Changing a minibinder against a HicB-like antitoxin

The starting design is a 92-residue helical minibinder that rests its second and third helices against a bacterial HicB-like antitoxin domain-containing protein. Every structure and outcome here is a computational prediction, not a measurement.

Target sequence: MRYTIIIEHGPENFSAYAPDFPGCVAAANTERETLALMKEALEMHIEDMRERGEPIPQPSEIREVEVAA

Starting design: MSEEERILEELLEEFEGILNELAAAIEDGSEESMKELYSELFDVYTDLSQFLVRQAFKSPEYRDYYYRIAKEVRKAKMKIKEAYRKAKKALQ

The two are predicted to dock like this:
Amino acid sequence: MRYTIIIEHGPENFSAYAPDFPGCVAAANTERETLALMKEALEMHIEDMRERGEPIPQPSEIREVEVAA
Amino acid sequence: MSEEERILEELLEEFEGILNELAAAIEDGSEESMKELYSELFDVYTDLSQFLVRQAFKSPEYRDYYYRIAKEVRKAKMKIKEAYRKAKKALQ
Repeated sequence: MRYTIIIEHGPENFSAYAPDFPGCVAAANTERETLALMKEALEMHIEDMRERGEPIPQPSEIREVEVAA
Repeated sequence: MSEEERILEELLEEFEGILNELAAAIEDGSEESMKELYSELFDVYTDLSQFLVRQAFKSPEYRDYYYRIAKEVRKAKMKIKEAYRKAKKALQ
């Protein structure tokens, strides 16, 4: 199953979070490491939710809208 | 002491306290206590992990410090999770 990850770019590092899983985060000095850590974080977070008897959300859909700026 | 250091100390103290209580509940075989404490651990771990990642992200000078703490916290969480799952299975 595939979930959306949001990457944030810092001055010298990266962070990631998942909209479908509030509080599930990762950060590292490279994007590659950040994504790897985020995958591990998501897997552990999902396992913990299952252990608590919580339903696992379906992946959100991504949509884009154009705005006047 | 900075506000960030105070928050970290409070979160770590809470995390360690829950870990110790959960370890004791696992040893006692108290299923109700184990489930309650595991749920509390999930909430505190989520808050602590998020705090550490955010501090590492915004504090370039101290990022390795926060990364090391986050790594140790994750290792402790994984260790107690394994013990919890074994104990829960043994109670079935």

The binder's second helix runs from the target's helical residues His45, Asp48 and Arg52 across to the strands bearing Val25 and Ser15. Its third helix presents basic side chains to the target's Glu40, Glu47, Asp48 and Glu51. Each trial alters the incumbent, the best design so far, and is compared with it. Changed residues are always the binder's.

Trial 1. What does Phe42Ile/Phe57Trp/Lys77Gln do? On the second helix, Phe42 lies against target His45, Asp48, Met49 and Arg52, and Phe57 covers the target hairpin from Glu8 to Ser15. On the third, Lys77 pairs with target Asp48.

Prediction: The variant is a far poorer predicted binder, with no reliable placement. Reshaping both aromatic contacts while removing a charge pair may be too disruptive, but no single change can be blamed.

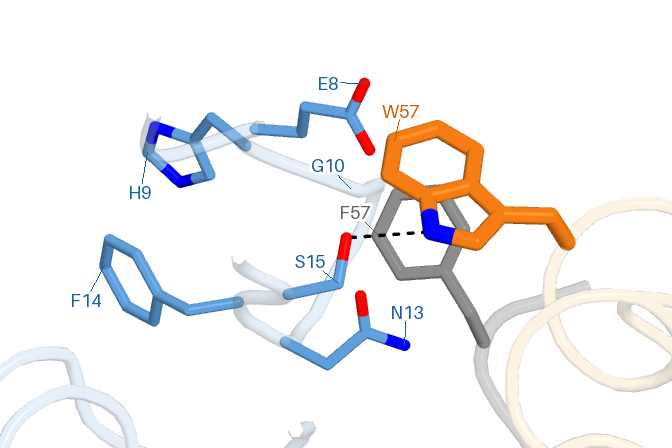
Phe57Trp beside target Glu8, Asn13, Phe14 and Ser15, with the old side chain gray, the new one orange and target residues blue. Only one of the repeated predictions is pictured each time, with dashes for its possible hydrogen bonds; the text follows the consensus of the predictions, so the two can differ.

Trial 2. How does Tyr84Asp fare? Tyr84, on the third helix, leans on target Glu51.

Prediction: The score is essentially unchanged, and the incumbent stays. Asp84 makes no lasting target contact, and the binder shifts, its Arg63 gaining a hydrogen bond to target Asn29 as its Tyr38 loses one to Asp48. The ring at 84 seems dispensable here.

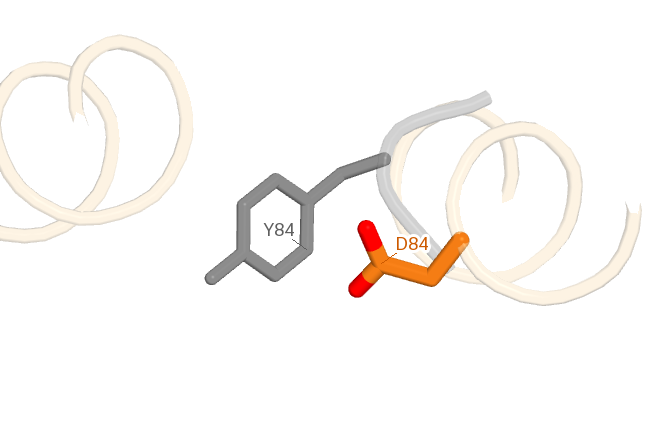
Tyr84Asp, with the old binder laid onto the new pose and no target residue near enough to draw.

Trial 3. What follows from Phe42Trp/Ala56Thr/Asp64His? Phe42 sits between target His45 and Arg52, the backbone of Ala56 hydrogen-bonds to target Asn13, and Asp64, on the third helix, only grazes target Asn29.

Prediction: By the model, this design is much less likely to bind, and its position is uncertain. Tryptophan may be too bulky at 42, though either companion change could contribute.

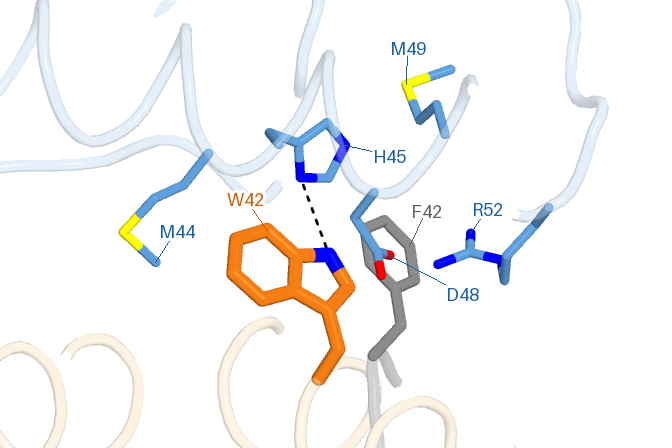
Phe42Trp with target Met44, His45, Asp48, Met49 and Arg52.

Trial 4. What is the effect of Tyr45Leu? The binder's Tyr45, on the second helix, rests against target Met44.

Prediction: This lone change is far inferior by the score and leaves no dependable pose. Leucine is hydrophobic but shorter and branched, so the reach or flat face of the ring probably matters, either against the target or between the binder's helices.

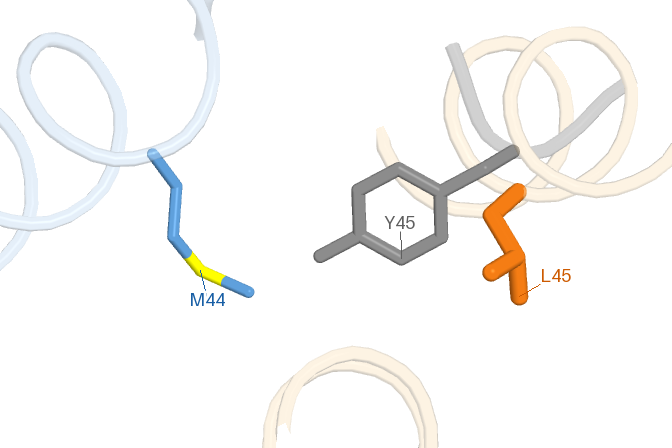
Tyr45Leu next to target Met44.

Trial 5. How does Phe57Gln compare? Phe57 spreads over the target hairpin, including Glu8, Asn13, Phe14 and Ser15.

Prediction: The variant is about as likely to bind, by the model, and is not kept. Gln57 hydrogen-bonds to target Glu8 and Ser15, while binder Ala56 loses its bond to Asn13. On this fairly polar surface, hydrogen bonds can apparently stand in for aromatic packing.

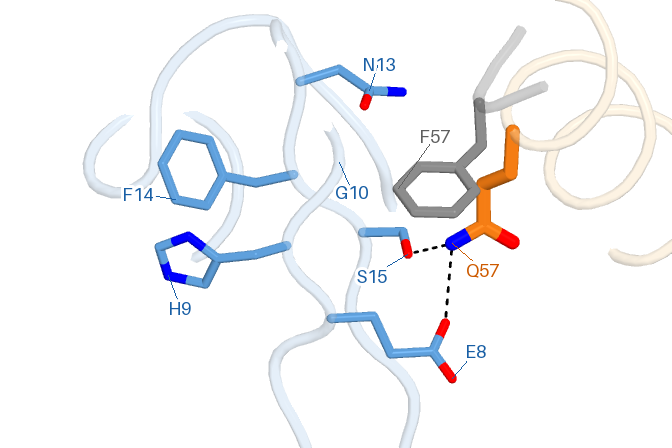
Phe57Gln with target Glu8, Asn13, Phe14 and Ser15.

Trial 6. What comes of Phe42His/Phe57Ser? Phe42 contacts target His45, Asp48, Met49 and Arg52, while Phe57 lies on the hairpin.

Prediction: Predicted binding holds level, so the incumbent remains. His42 gives up target Met49 but stays against His45 and hydrogen-bonds to Asp48 and Arg52. Ser57 merely brushes target Asn13 and Ser15. A flat ring of similar size seems acceptable at 42, and 57 evidently needs little bulk.

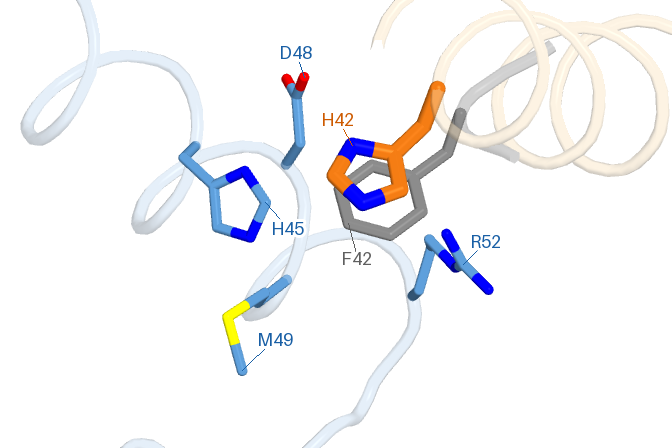
Phe42His among target His45, Asp48, Met49 and Arg52.

Trial 7. What happens with Ser49Asn/Phe57Arg? Ser49, midway along the second helix, scarcely reaches target Val25, and Phe57 covers the hairpin.

Prediction: This is a better predicted binder and becomes the incumbent, carrying both changes forward. The pose shifts. Asn49 hydrogen-bonds to the backbone of target Gly23 and lies against Val25, while Arg57 forms a salt bridge with target Glu8 and a hydrogen bond to Tyr17. An amide suits exposed backbone and arginine suits an acid, so either or both may help. Binder Tyr45 leaves target Met44, suggesting that this contact alone does not explain trial 4.

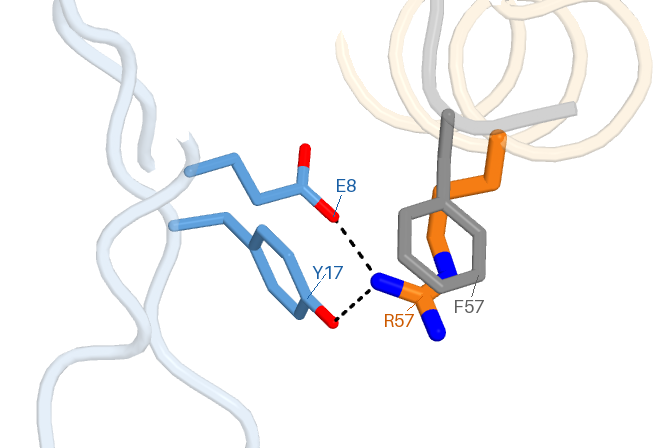
Phe57Arg with target Glu8 and Tyr17, the old binder laid onto the new pose.

Trial 8. What does Tyr67Phe do? In the incumbent, Tyr67 on the third helix lies against target Ser15 and Ala27.

Prediction: The variant is inferior by the score. Phe67 settles on target Ala27, Ala28 and Asn29, and the binder moves, breaking the bond between its Asn49 and target Gly23. Only a hydroxyl is removed, and it had no evident bond to the target, so the cost may come through the altered pose in this particular design.

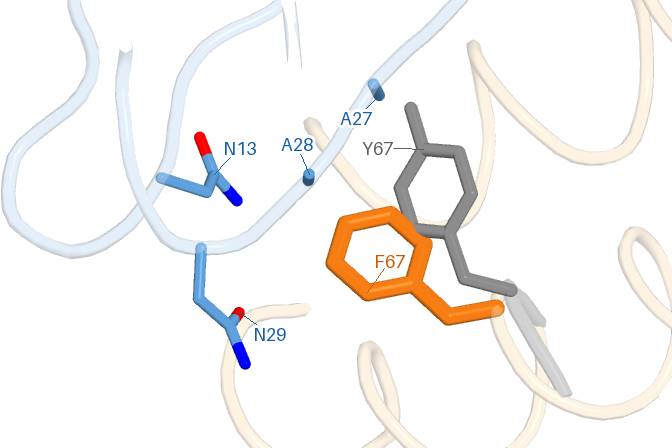
Tyr67Phe near target Asn13, Ala27, Ala28 and Asn29, the old binder laid onto the new pose.

Trial 9. How does Phe42Trp/Arg74Lys turn out? Phe42 keeps its place between target His45 and Arg52. Arg74, on the third helix, pairs with target Glu40 and both touches Leu37 and hydrogen-bonds to its backbone.

Prediction: Binding is much less likely, by the model, which finds no convincing arrangement. Tryptophan at 42 again accompanies a large loss, consistent with crowding, although it is never tested alone.

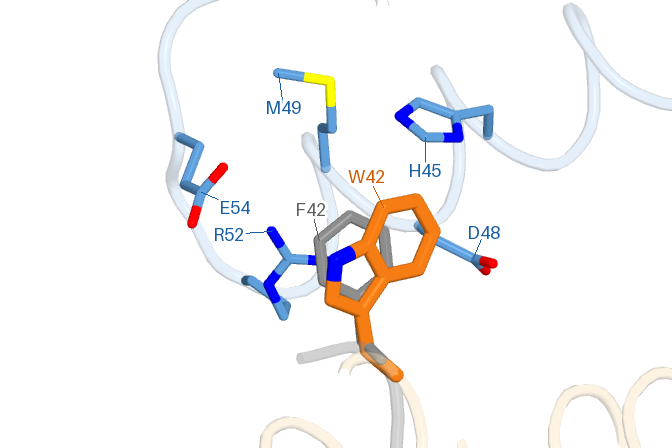
Phe42Trp with target His45, Asp48, Met49, Arg52 and Glu54.

Trial 10. What results from Phe42Met/Asn49Arg? Phe42 rests on the target helix around His45, and Asn49 holds the backbone of target Gly23.

Prediction: The result is a far poorer predicted binder. Met42 keeps the same neighbours, but Arg49 bonds to the backbone of target Val25 instead. The pose shifts, and binder Arg57 loses its hydrogen bond to target Tyr17. The long arginine at 49 may displace the helix, or flexible methionine may support it less well than a ring.

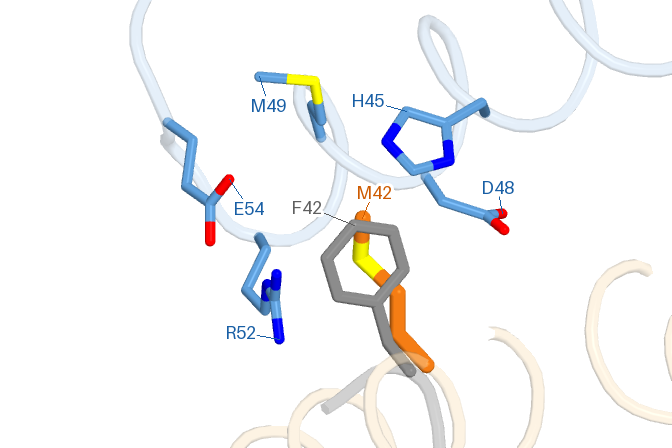
Phe42Met with target His45, Asp48, Met49, Arg52 and Glu54.

Trial 11. What about Asn49Pro/Arg63Gln? Asn49 contacts target Gly23 and Val25, while Arg63, early in the third helix, only skims target Glu8, His9, Gly10 and Ser15.

Prediction: The score marks it as far inferior, and no trustworthy complex emerges. Proline is the likelier cause, since it cannot supply asparagine's hydrogen bond and tends to kink a helix.

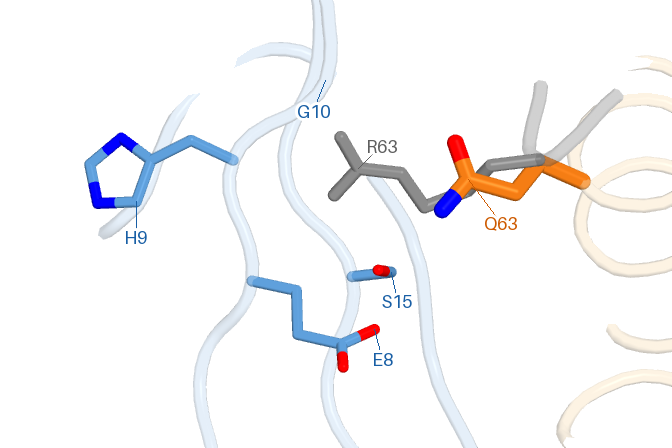
Arg63Gln near target Glu8, His9, Gly10 and Ser15, the variant laid onto the earlier pose.

Trial 12. How does Phe42Glu/Tyr67Asp/Lys81Leu fare? Phe42 sits beside target Asp48, and Tyr67 lies on target Ser15 and Ala27. Lys81, on the third helix, touches target Met44 and pairs with Glu47 and Asp48.

Prediction: This variant is far less likely to bind, by the model, and has no well-defined pose. Adding acids and removing a lysine plausibly works against so acidic a surface, and both rings are lost as well.

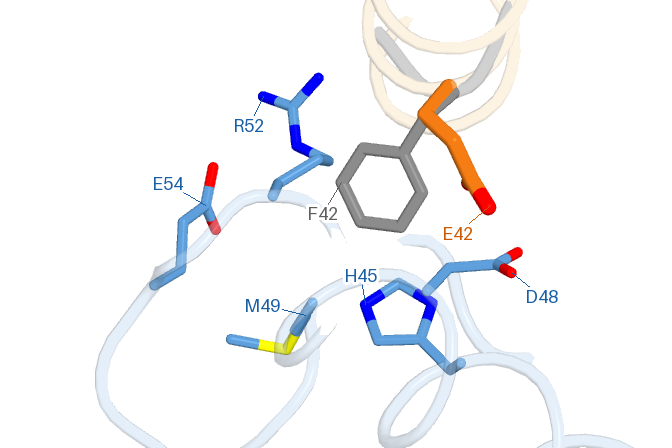
Phe42Glu with target His45, Asp48, Met49 and Arg52, the variant laid onto the earlier pose.

Trial 13. What follows from Lys71Arg/Tyr84Arg? Both sit on the third helix, Lys71 against target Ala27 and Tyr84 hydrogen-bonded to target Glu51.

Prediction: It is a much poorer predicted binder that cannot be placed with confidence. The contacts do not explain this, since arginine should suit Glu51 and Tyr84 was replaceable in trial 2.

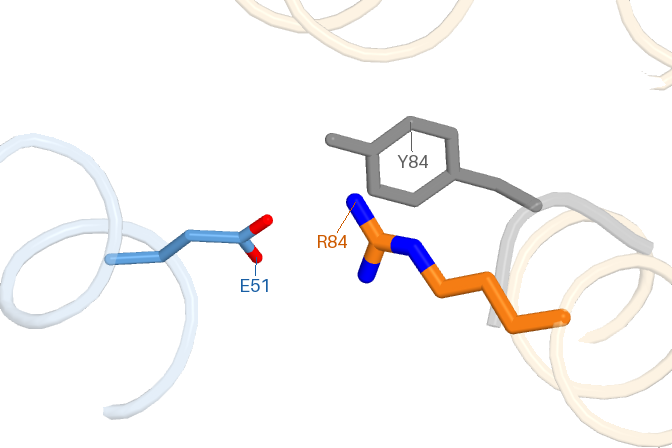
Tyr84Arg beside target Glu51, the variant laid onto the earlier pose.

Trial 14. What is the effect of Tyr38Lys/Thr46Val/Lys81His? On the second helix, Tyr38 hydrogen-bonds to target Asp48, and Thr46 hardly meets target Pro22, Gly23 and His45. Lys81 touches target Met44 and pairs with Glu47 and Asp48.

Prediction: Superior by the score, this design takes over as incumbent with all three changes. Lys38 forms salt bridges with target Asp48 and Glu51, His81 rests on target Met44 and hydrogen-bonds to Glu47, and Val46 remains marginal. Lysine may take over the charge pairing while histidine combines packing with polarity, but their contributions cannot be separated.

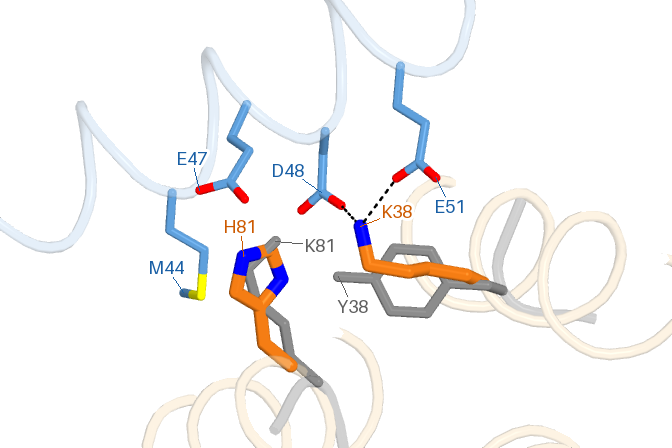
Lys81His and Tyr38Lys with target Met44, Glu47, Asp48 and Glu51.

Trial 15. What happens with Arg74Leu? Arg74 has a salt bridge to target Glu40 and lies along Leu37, hydrogen-bonding to its backbone.

Prediction: The model makes this variant more likely to bind, and it becomes the incumbent. Leu74 nestles against target Ala26 and Leu37, and binder Met78 now reaches Leu37 too. Binder Tyr45 also meets target His45. The spot is largely nonpolar, so a compact hydrophobic side chain probably fits better than a long charged one, even at the price of a salt bridge.

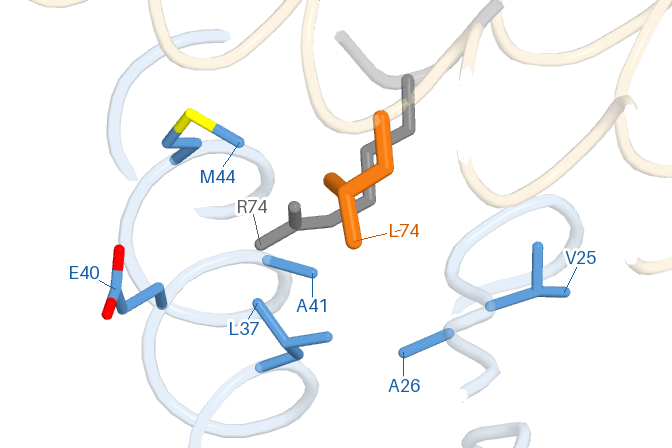
Arg74Leu with target Val25, Ala26, Leu37, Glu40, Ala41 and Met44.

Trial 16. How does Arg63Lys compare? Arg63 now hydrogen-bonds to target Asn13 and Ser15.

Prediction: The two are comparable by the score, and the incumbent stands. Lys63 rests on target Gly10 without those bonds, while binder Asp64 picks up target Pro11 and Glu12. This loop seems to offer interchangeable contacts.

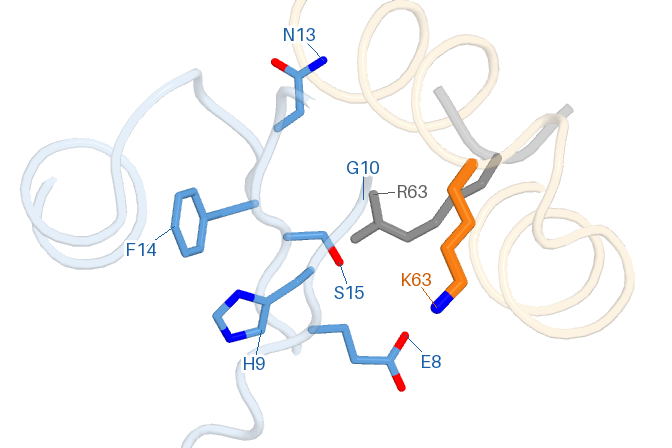
Arg63Lys near target Glu8, Gly10, Asn13 and Ser15.

Trial 17. What comes of Lys38Met/Ser39Tyr/His81Leu? Lys38 pairs with target Asp48, its neighbour Ser39 hydrogen-bonds to target Arg52, and His81 touches target Met44 and bonds to Glu47.

Prediction: By the score, the variant is far inferior. Met38 has no persistent partner, and Leu81 keeps only target Met44. Tyr39 lies on target Arg52 and bonds to the backbone of Glu51. Depriving the acids of their polar partners is a likely cause, though the added bulk at 39 may matter too.

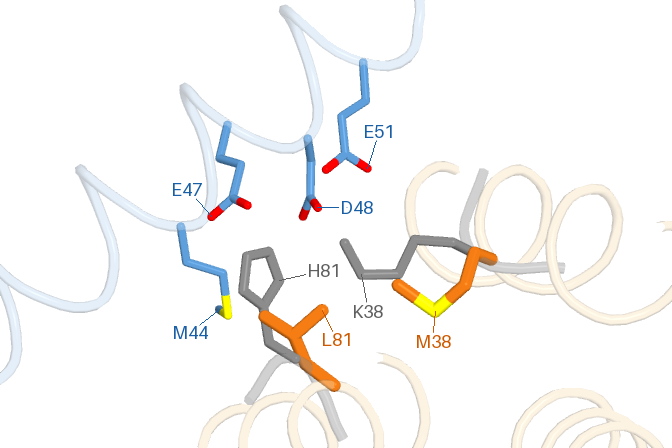
His81Leu and Lys38Met with target Met44, Glu47, Asp48 and Glu51.

Trial 18. What does Lys71Arg do? Lys71 now makes only glancing contact with target Ala27.

Prediction: The variant is an equally good predicted binder, near enough, and is not adopted. Arg71 lies on target Ala27 and Ala28 and forms a salt bridge with Glu33, perhaps too exposed to add much. This points toward Tyr84Arg or the combination in trial 13, although the incumbent differed then.

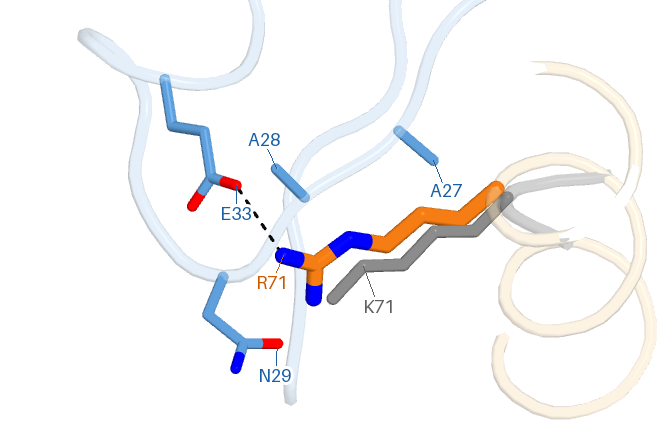
Lys71Arg with target Ala27, Ala28, Asn29 and Glu33.

Trial 19. How does Arg63Tyr/Tyr67Phe/Lys71Gln turn out? Arg63 bonds to target Asn13 and Ser15, Tyr67 rests on Ser15 and Ala27, and Lys71 grazes Ala27.

Prediction: The modelled likelihood of binding hardly moves, leaving the incumbent in place. Tyr63 covers target Gly10 and Pro11 and bonds to Ser15, Phe67 retains Ser15 and Ala27, and Gln71 meets Ala27. Unlike in trial 8, phenylalanine keeps tyrosine's partners, so the value of the hydroxyl appears to depend on its surroundings.

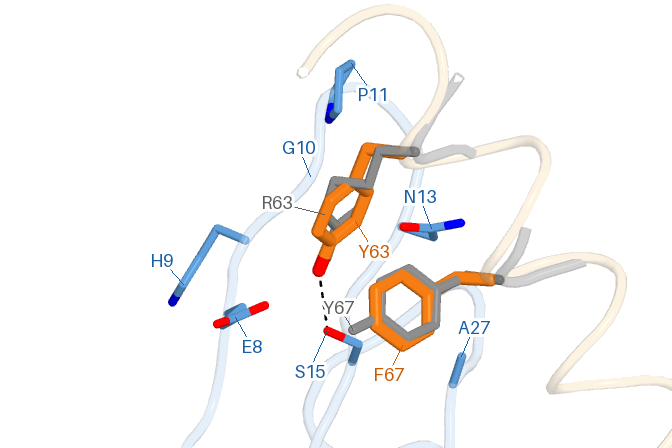
Arg63Tyr and Tyr67Phe with target Gly10, Pro11, Asn13, Ser15 and Ala27.

The best design overall comes from trial 15 and carries Tyr38Lys/Thr46Val/Ser49Asn/Phe57Arg/Arg74Leu/Lys81His. It is a far better predicted binder than the start, with a confidently modelled interface.

Final design: MSEEERILEELLEEFEGILNELAAAIEDGSEESMKELKSELFDVYVDLNQFLVRQARKSPEYRDYYYRIAKEVLKAKMKIHEAYRKAKKALQ

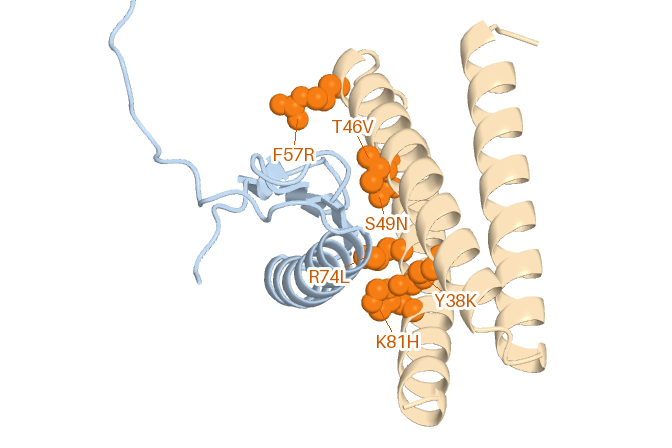
The final complex, with the target pale blue, the binder pale orange and the side chains that differ from the start as orange spheres.

What does this target want from a binder? The predictions favor a hydrophobic centre with polar partners around it. Single changes give the clearest evidence, supporting leucine at binder position 74, against target Ala26 and Leu37, and tyrosine over leucine at 45. At 42, they favor a modest flat ring, phenylalanine or possibly histidine, between target His45 and Arg52. At 67 they favor a ring over target Ala27, with tyrosine the safer choice.

Around this centre, the favored design meets target Glu47, Asp48 and Glu51 with Lys38, Lys77, His81, Arg85 and Lys88, and target Arg52 with Ser39 and Asp43. Its Asn49 bonds to the backbone of target Gly23 and its Arg57 pairs with target Glu8, two changes supported only as a pair. Positions 57, 63 and 71 tolerate several side chains.

The predictions disfavor tryptophan, isoleucine, methionine or glutamate at 42, proline or arginine at 49, arginine at 84, and nonpolar replacements at 38 and 81, though all of these appear only alongside other changes. They also give no reason to pursue salt bridges for their own sake: adding one at 71 makes no clear difference, while trading one for hydrophobic packing at 74 improves predicted binding.